Client: The site mixes greasy and aromatic side chains with acidic and basic ones, mostly on helices. How does a binder cover the former without stranding the charges? The target is the UPF0435 protein EBB45_07845 from Bacillaceae.

Target sequence: MDLSKPSQENVVYIIEQMKEKLRMVNVDAMRSEHFTEEHYEDLLYLYEMVMKRDTFSPSEMQAIVTELGAFRK

Starting nanobody: QVQLVESGGGLVQAGGSLRLSCTASGRTSSISLVAWFRQAPGKERDRVSAILVNLGLTWYHDSVKGRFTISRDNAKNTVYLQMNSLKPEDTAVYYCAANSPGTLWGEKDFQYWGQGTQVTVSS

Structure prediction before any mutation:
């Protein structure tokens, strides 16, 4: 997957990968269709940060969801 | 109501090292993302590195990966940028900037900025 180019397909991929990493099943706030390419570069920043770590506490997960909230349409 | 002060800039020979500090004061509990930007003469301001200070998650621009390290000391409300293997191309004014949780991360979206510190790398 070439994430260097903005696309809706890449947005969907990024969101789904973060959902799996954070173990957030059935979280409506992280449905990939709520995100667009508008802030792709910054979304990719967050993705790269999150993917560097293997585990997160519940408070850390909530902090990441809060940051994602800025990127929803 | 947050103030950011950079320090640690200066003149260094190519291949040398500098450590920048960004110390926050005021309502520092409202800060989630701290980033370093740099602006060389005649150039746009570029994002260099960032850290989510409560998570310890970091990001680096490709041009500085492996040479620069961002870190934090939350007890001192300070973020550091350790700059190794410096090149003349790293010459710029370095700014720290900070955002609140849940805000956008574009350059124009950062709420708090330091005044900048000059880094000059001579060949």

Consultant: We can take it swap by swap, comparing each variant with the reference, meaning the best design so far. All structures and outcomes here are computed, not measured. Numbering runs sequentially along each chain, without an antibody scheme, and every swap is in the binder.

Client: Would it bind better or worse after A50E, in CDR2?

Consultant: Far worse, by prediction. A50 only grazes the target's M49, and the variant has no reliable pose. A charge probably fits badly beside that greasy side chain.

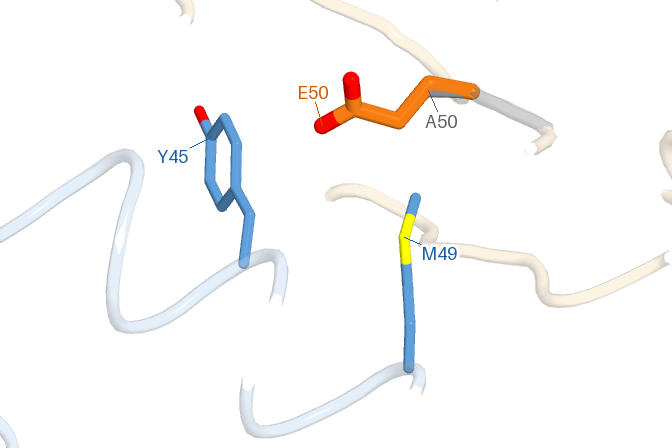
A50E laid onto the earlier pose near target Y45 and M49, with the old side chain gray, the new one orange and target residues blue. Dashes in these pictures mark polar contacts in a single prediction; the text counts only contacts that most of the models share.

Client: Summarise what W105G, in CDR3, does to binding.

Consultant: Predicted binding is greatly reduced. W105 lies against target D42, Y45, L46, M49, E67 and F71, and hydrogen-bonds to E67. Glycine offers none of that surface, and no trustworthy pose emerges.

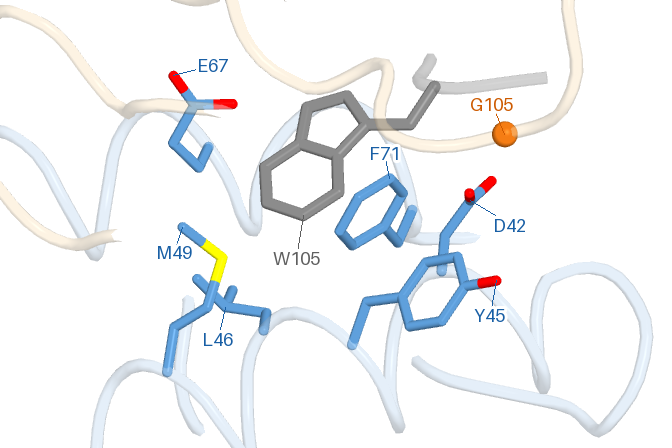
W105G with target D42, Y45, L46, M49, E67 and F71.

Client: Is binding increased, decreased or unchanged by P101T, in CDR3?

Consultant: Sharply decreased in the model. P101 merely brushes target T66 and E67, so its contacts hardly explain why the pose becomes uncertain. Proline may hold the loop in shape.

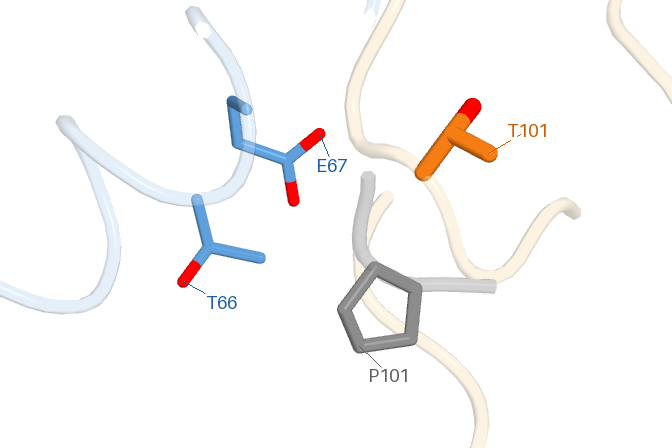
P101T laid onto the earlier pose near target T66 and E67.

Client: Is T58L, in CDR2, stronger or weaker than the reference?

Consultant: Neither, it is predicted about on par. Its backbone hydrogen bond moves from target K52 to Y45, and nearby contacts reshuffle. Bonding through the backbone may leave the side chain free to vary. The reference stays.

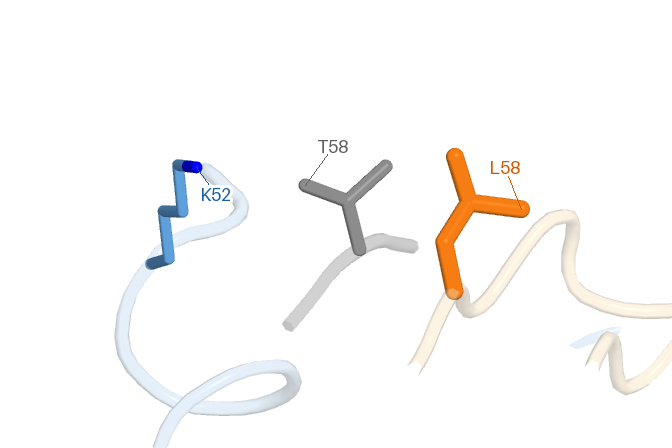
T58L with target K52.

Client: Does G102I, in CDR3, make the binder less sticky?

Consultant: Yes, much less, by prediction. The backbone of G102 hydrogen-bonds to target E67, while the variant cannot be placed with confidence. A branched side chain may prevent that close approach.

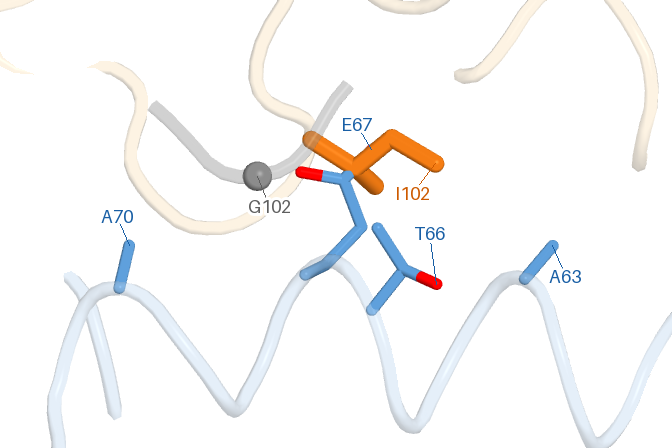
G102I laid onto the earlier pose near target A63, T66, E67 and A70.

Client: Better or worse after T103S, next door?

Consultant: Neither, predicted binding is similar. Both residues just skim target E67 and A70, so the methyl group seems dispensable, although binder W105 loses some packing against E67 and F71. We keep threonine.

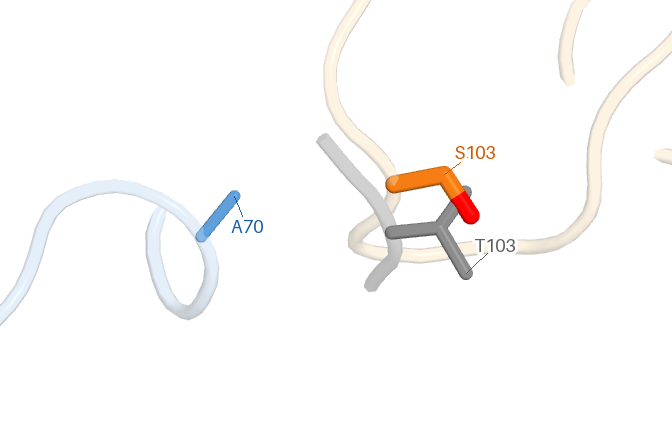
T103S with target A70.

Client: What is the consequence of P101E?

Consultant: Much reduced binding is expected, with no dependable pose. Glutamate could be repelled by target E67, but neutral threonine fares badly too, so losing proline is the likelier shared cause.

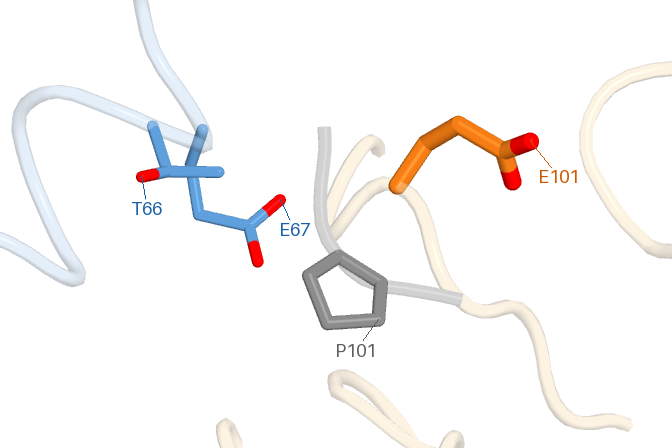
P101E laid onto the earlier pose near target T66 and E67.

Client: How would you classify L57Q, in CDR2?

Consultant: Computed binding is decreased. Leucine nestles among target M49, V50, R53 and F56. Glutamine keeps M49 and turns to Y45, touching it and forming a hydrogen bond. That apparently doesn't repay leaving a largely hydrophobic patch.

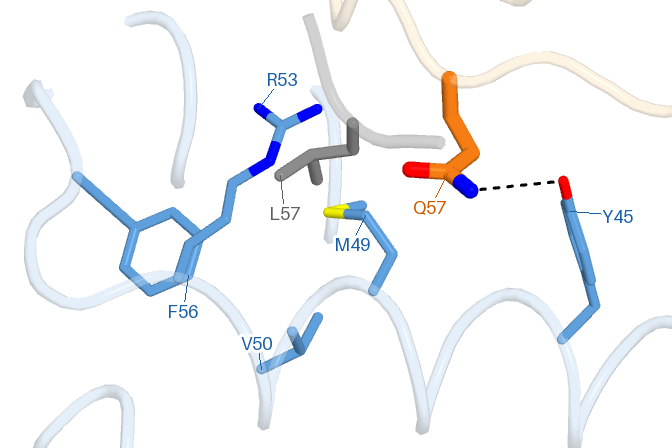
L57Q with target Y45, M49, V50, R53 and F56.

Client: Is S32L, in CDR1, stronger or weaker?

Consultant: Far weaker, the model suggests. S32 hydrogen-bonds to target E67, which leucine's side chain cannot do, and the variant finds no convincing pose. Added bulk may also contribute.

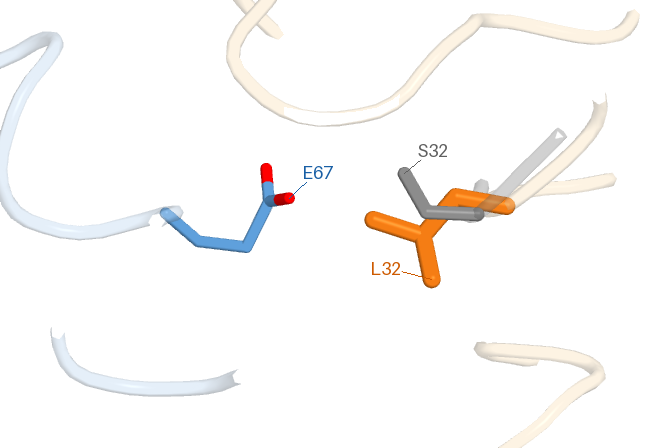
S32L with target E67.

Client: Does L104R, in CDR3, make it less sticky?

Consultant: No, it is predicted to be far stickier, and becomes the reference. Leucine rests against target H39, A70 and F71. Arginine gives up F71, keeps the others and adds a hydrogen bond to H39. Meanwhile, binder R47, W105 and G106 lose interactions with target D42, so the contacts explain the large gain only partly. A positive charge plausibly suits this acidic neighbourhood.

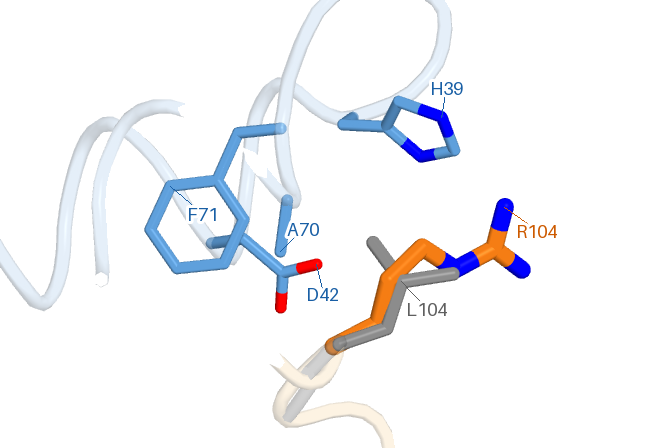
L104R with target H39, D42, A70 and F71.

Client: With R104 in place, better or worse after S32M?

Consultant: Worse, according to the prediction. Methionine leans on target E67 without serine's hydrogen bond, and binder L52 loses its E67 contact. As with leucine, grease seems a poor substitute for a small hydroxyl.

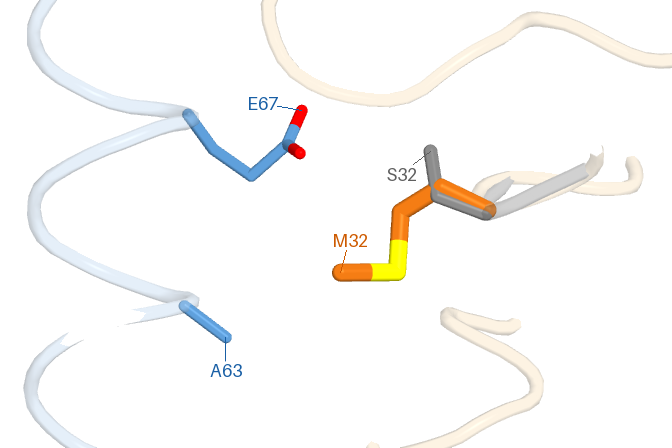
S32M with target A63 and E67.

Client: Sum up the effect of G102K.

Consultant: Greatly reduced binding is predicted, and the pose is unresolved. Lysine might seem a partner for target E67, but like isoleucine it replaces a glycine that bonds there through its backbone. Space or backbone shape probably matters more than charge.

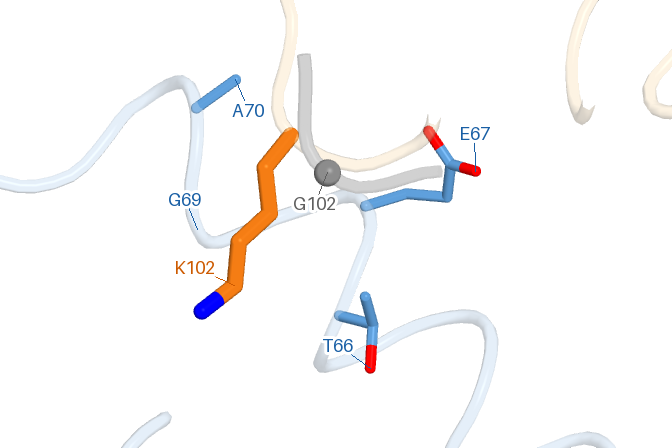
G102K laid onto the earlier pose near target T66, E67, G69 and A70.

Client: Increased, decreased or unchanged with L55T, in CDR2?

Consultant: Increased in the model, so T55 joins R104 in the reference. Threonine retains the backbone hydrogen bond to target R53 and contact with E60, but lets go of A63. Binder L57 gains target I64, while L52 loses M49 and R104 loses A70. A smaller, polar residue may sit more comfortably beside E60, though the contacts don't settle it.

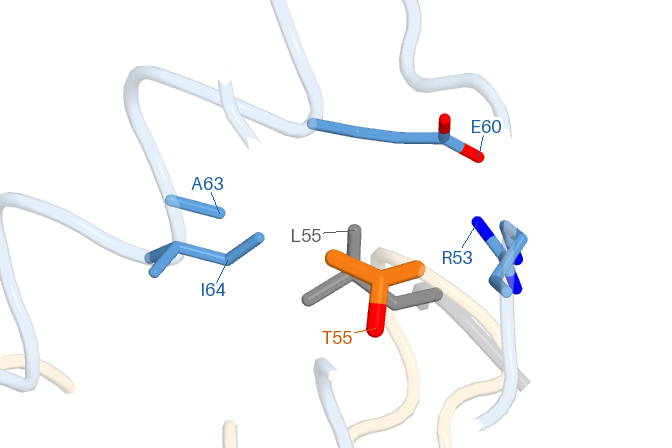
L55T with target R53, E60, A63 and I64.

Client: Is W105R stronger or weaker than this reference?

Consultant: Far weaker, by prediction. Arginine scarcely reaches target D42 and F71, abandoning tryptophan's packing and its hydrogen bond to E67. Binder R104 also loses its bond to H39. A flexible, charged chain seems unable to replace the broad ring.

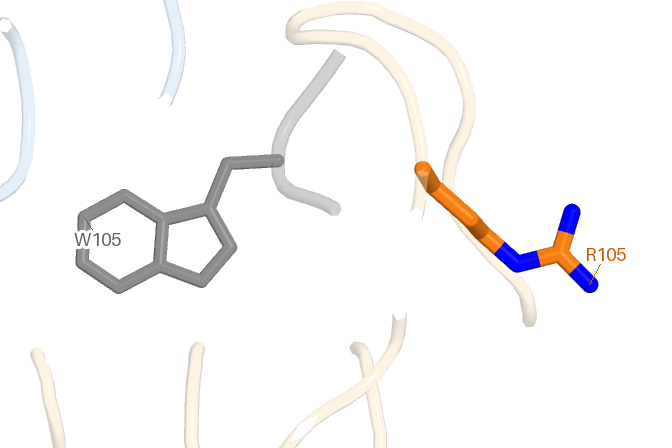
W105R with the old binder laid onto the new pose, and no target residue close enough to draw.

Client: Is it less sticky with T58S?

Consultant: No, equally sticky in the model. Serine preserves the backbone hydrogen bond to target K52 but drops the side-chain bond that threonine makes to it in this reference. That bond appears to add little. T58 stays.

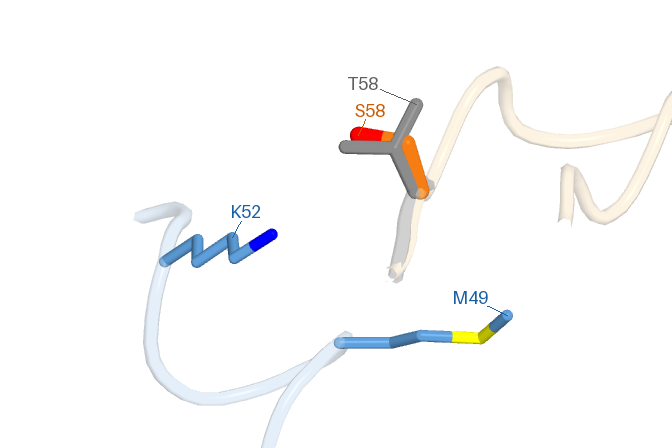
T58S with target M49 and K52.

Client: Better or worse after G106Q, in CDR3?

Consultant: Neither, it is expected to be similar. Glycine now hardly meets target D42, whereas glutamine lies against it and hydrogen-bonds to it. The cost of shedding water and fixing a flexible side chain may cancel the gain. The reference is unchanged.

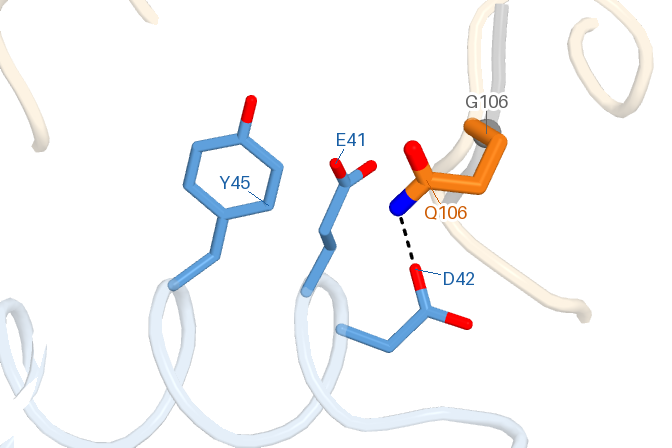
G106Q with target E41, D42 and Y45.

Client: What does W105V do to binding?

Consultant: It greatly reduces predicted binding. Valine contacts only target D42, losing Y45, L46, M49, F71 and the bond to E67. Taken with glycine and arginine, this suggests the site needs tryptophan's size and shape, beyond simple greasiness.

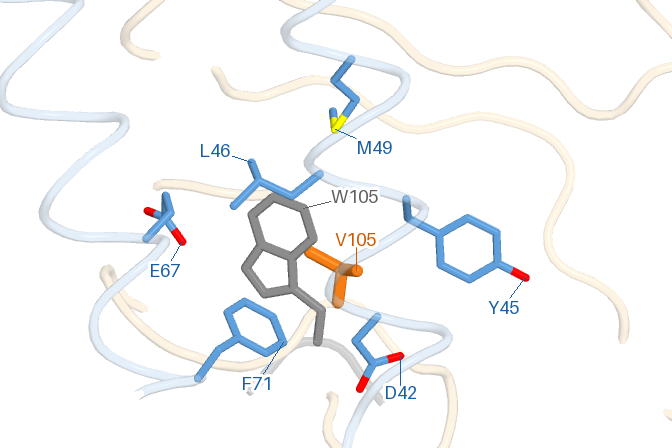
W105V with target D42, Y45, L46, M49, E67 and F71.

Client: How do you classify R104Y?

Consultant: Predicted binding is steeply decreased. In this reference, R104 hydrogen-bonds to target H39 and also forms a salt bridge with D42. Tyrosine loses both bonds, despite covering H39, A70 and F71 and bonding to the backbone of A70. As with leucine, wider packing seems worth less than arginine's polar interactions.

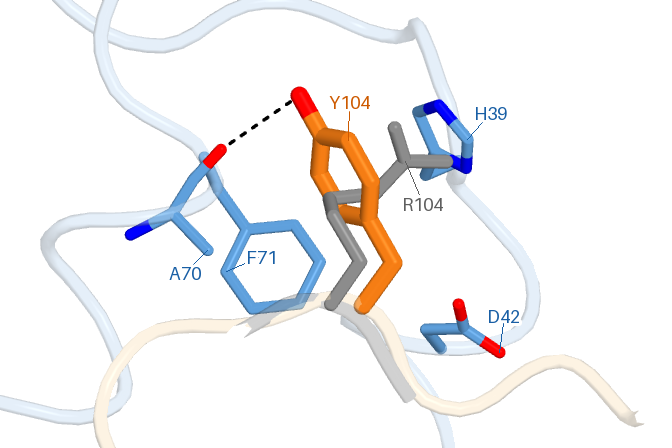
R104Y with target H39, D42, A70 and F71.

Client: Which design comes out best overall?

Consultant: L55T/L104R, with a confidently modelled interface and far better predicted binding than the start.

Final sequence: QVQLVESGGGLVQAGGSLRLSCTASGRTSSISLVAWFRQAPGKERDRVSAILVNTGLTWYHDSVKGRFTISRDNAKNTVYLQMNSLKPEDTAVYYCAANSPGTRWGEKDFQYWGQGTQVTVSS

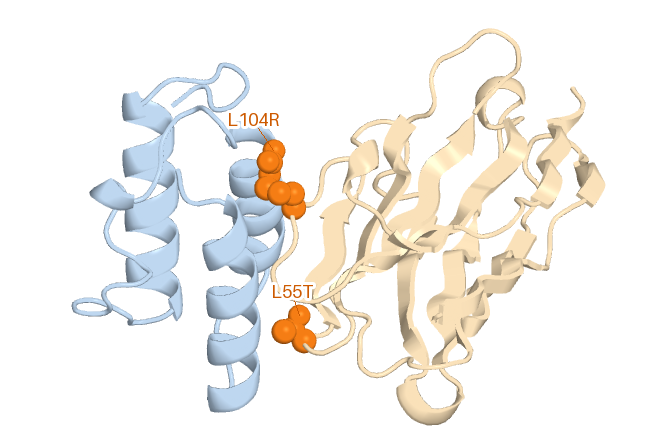
The whole final complex, with the target pale blue, the binder pale orange and the side chains that differ from the start as orange spheres.

Client: So what does this target want from a binder?

Consultant: The predictions favor a hydrophobic centre with well-matched polar partners around it. Binder W105 covers target Y45, L46, M49 and F71, while L57 meets M49, F56 and I64. Binder W59 also lies against Y45 and M49 and bonds to E48, though no variant tests it.

Target E67 takes hydrogen bonds from binder S32, W105 and the backbone of G102, with P101 probably shaping that loop. At binder position 104, the predictions favor arginine, reaching target H39 and D42, and at 55 they prefer threonine to leucine. Positions 58, 103 and 106 tolerate the swaps tried, without benefit.

They argue against replacing W105 or P101, adding a side chain at 102, putting greasy bulk at 32 or an acid at 50, making 57 polar, or trading the charge at 104 for more packing.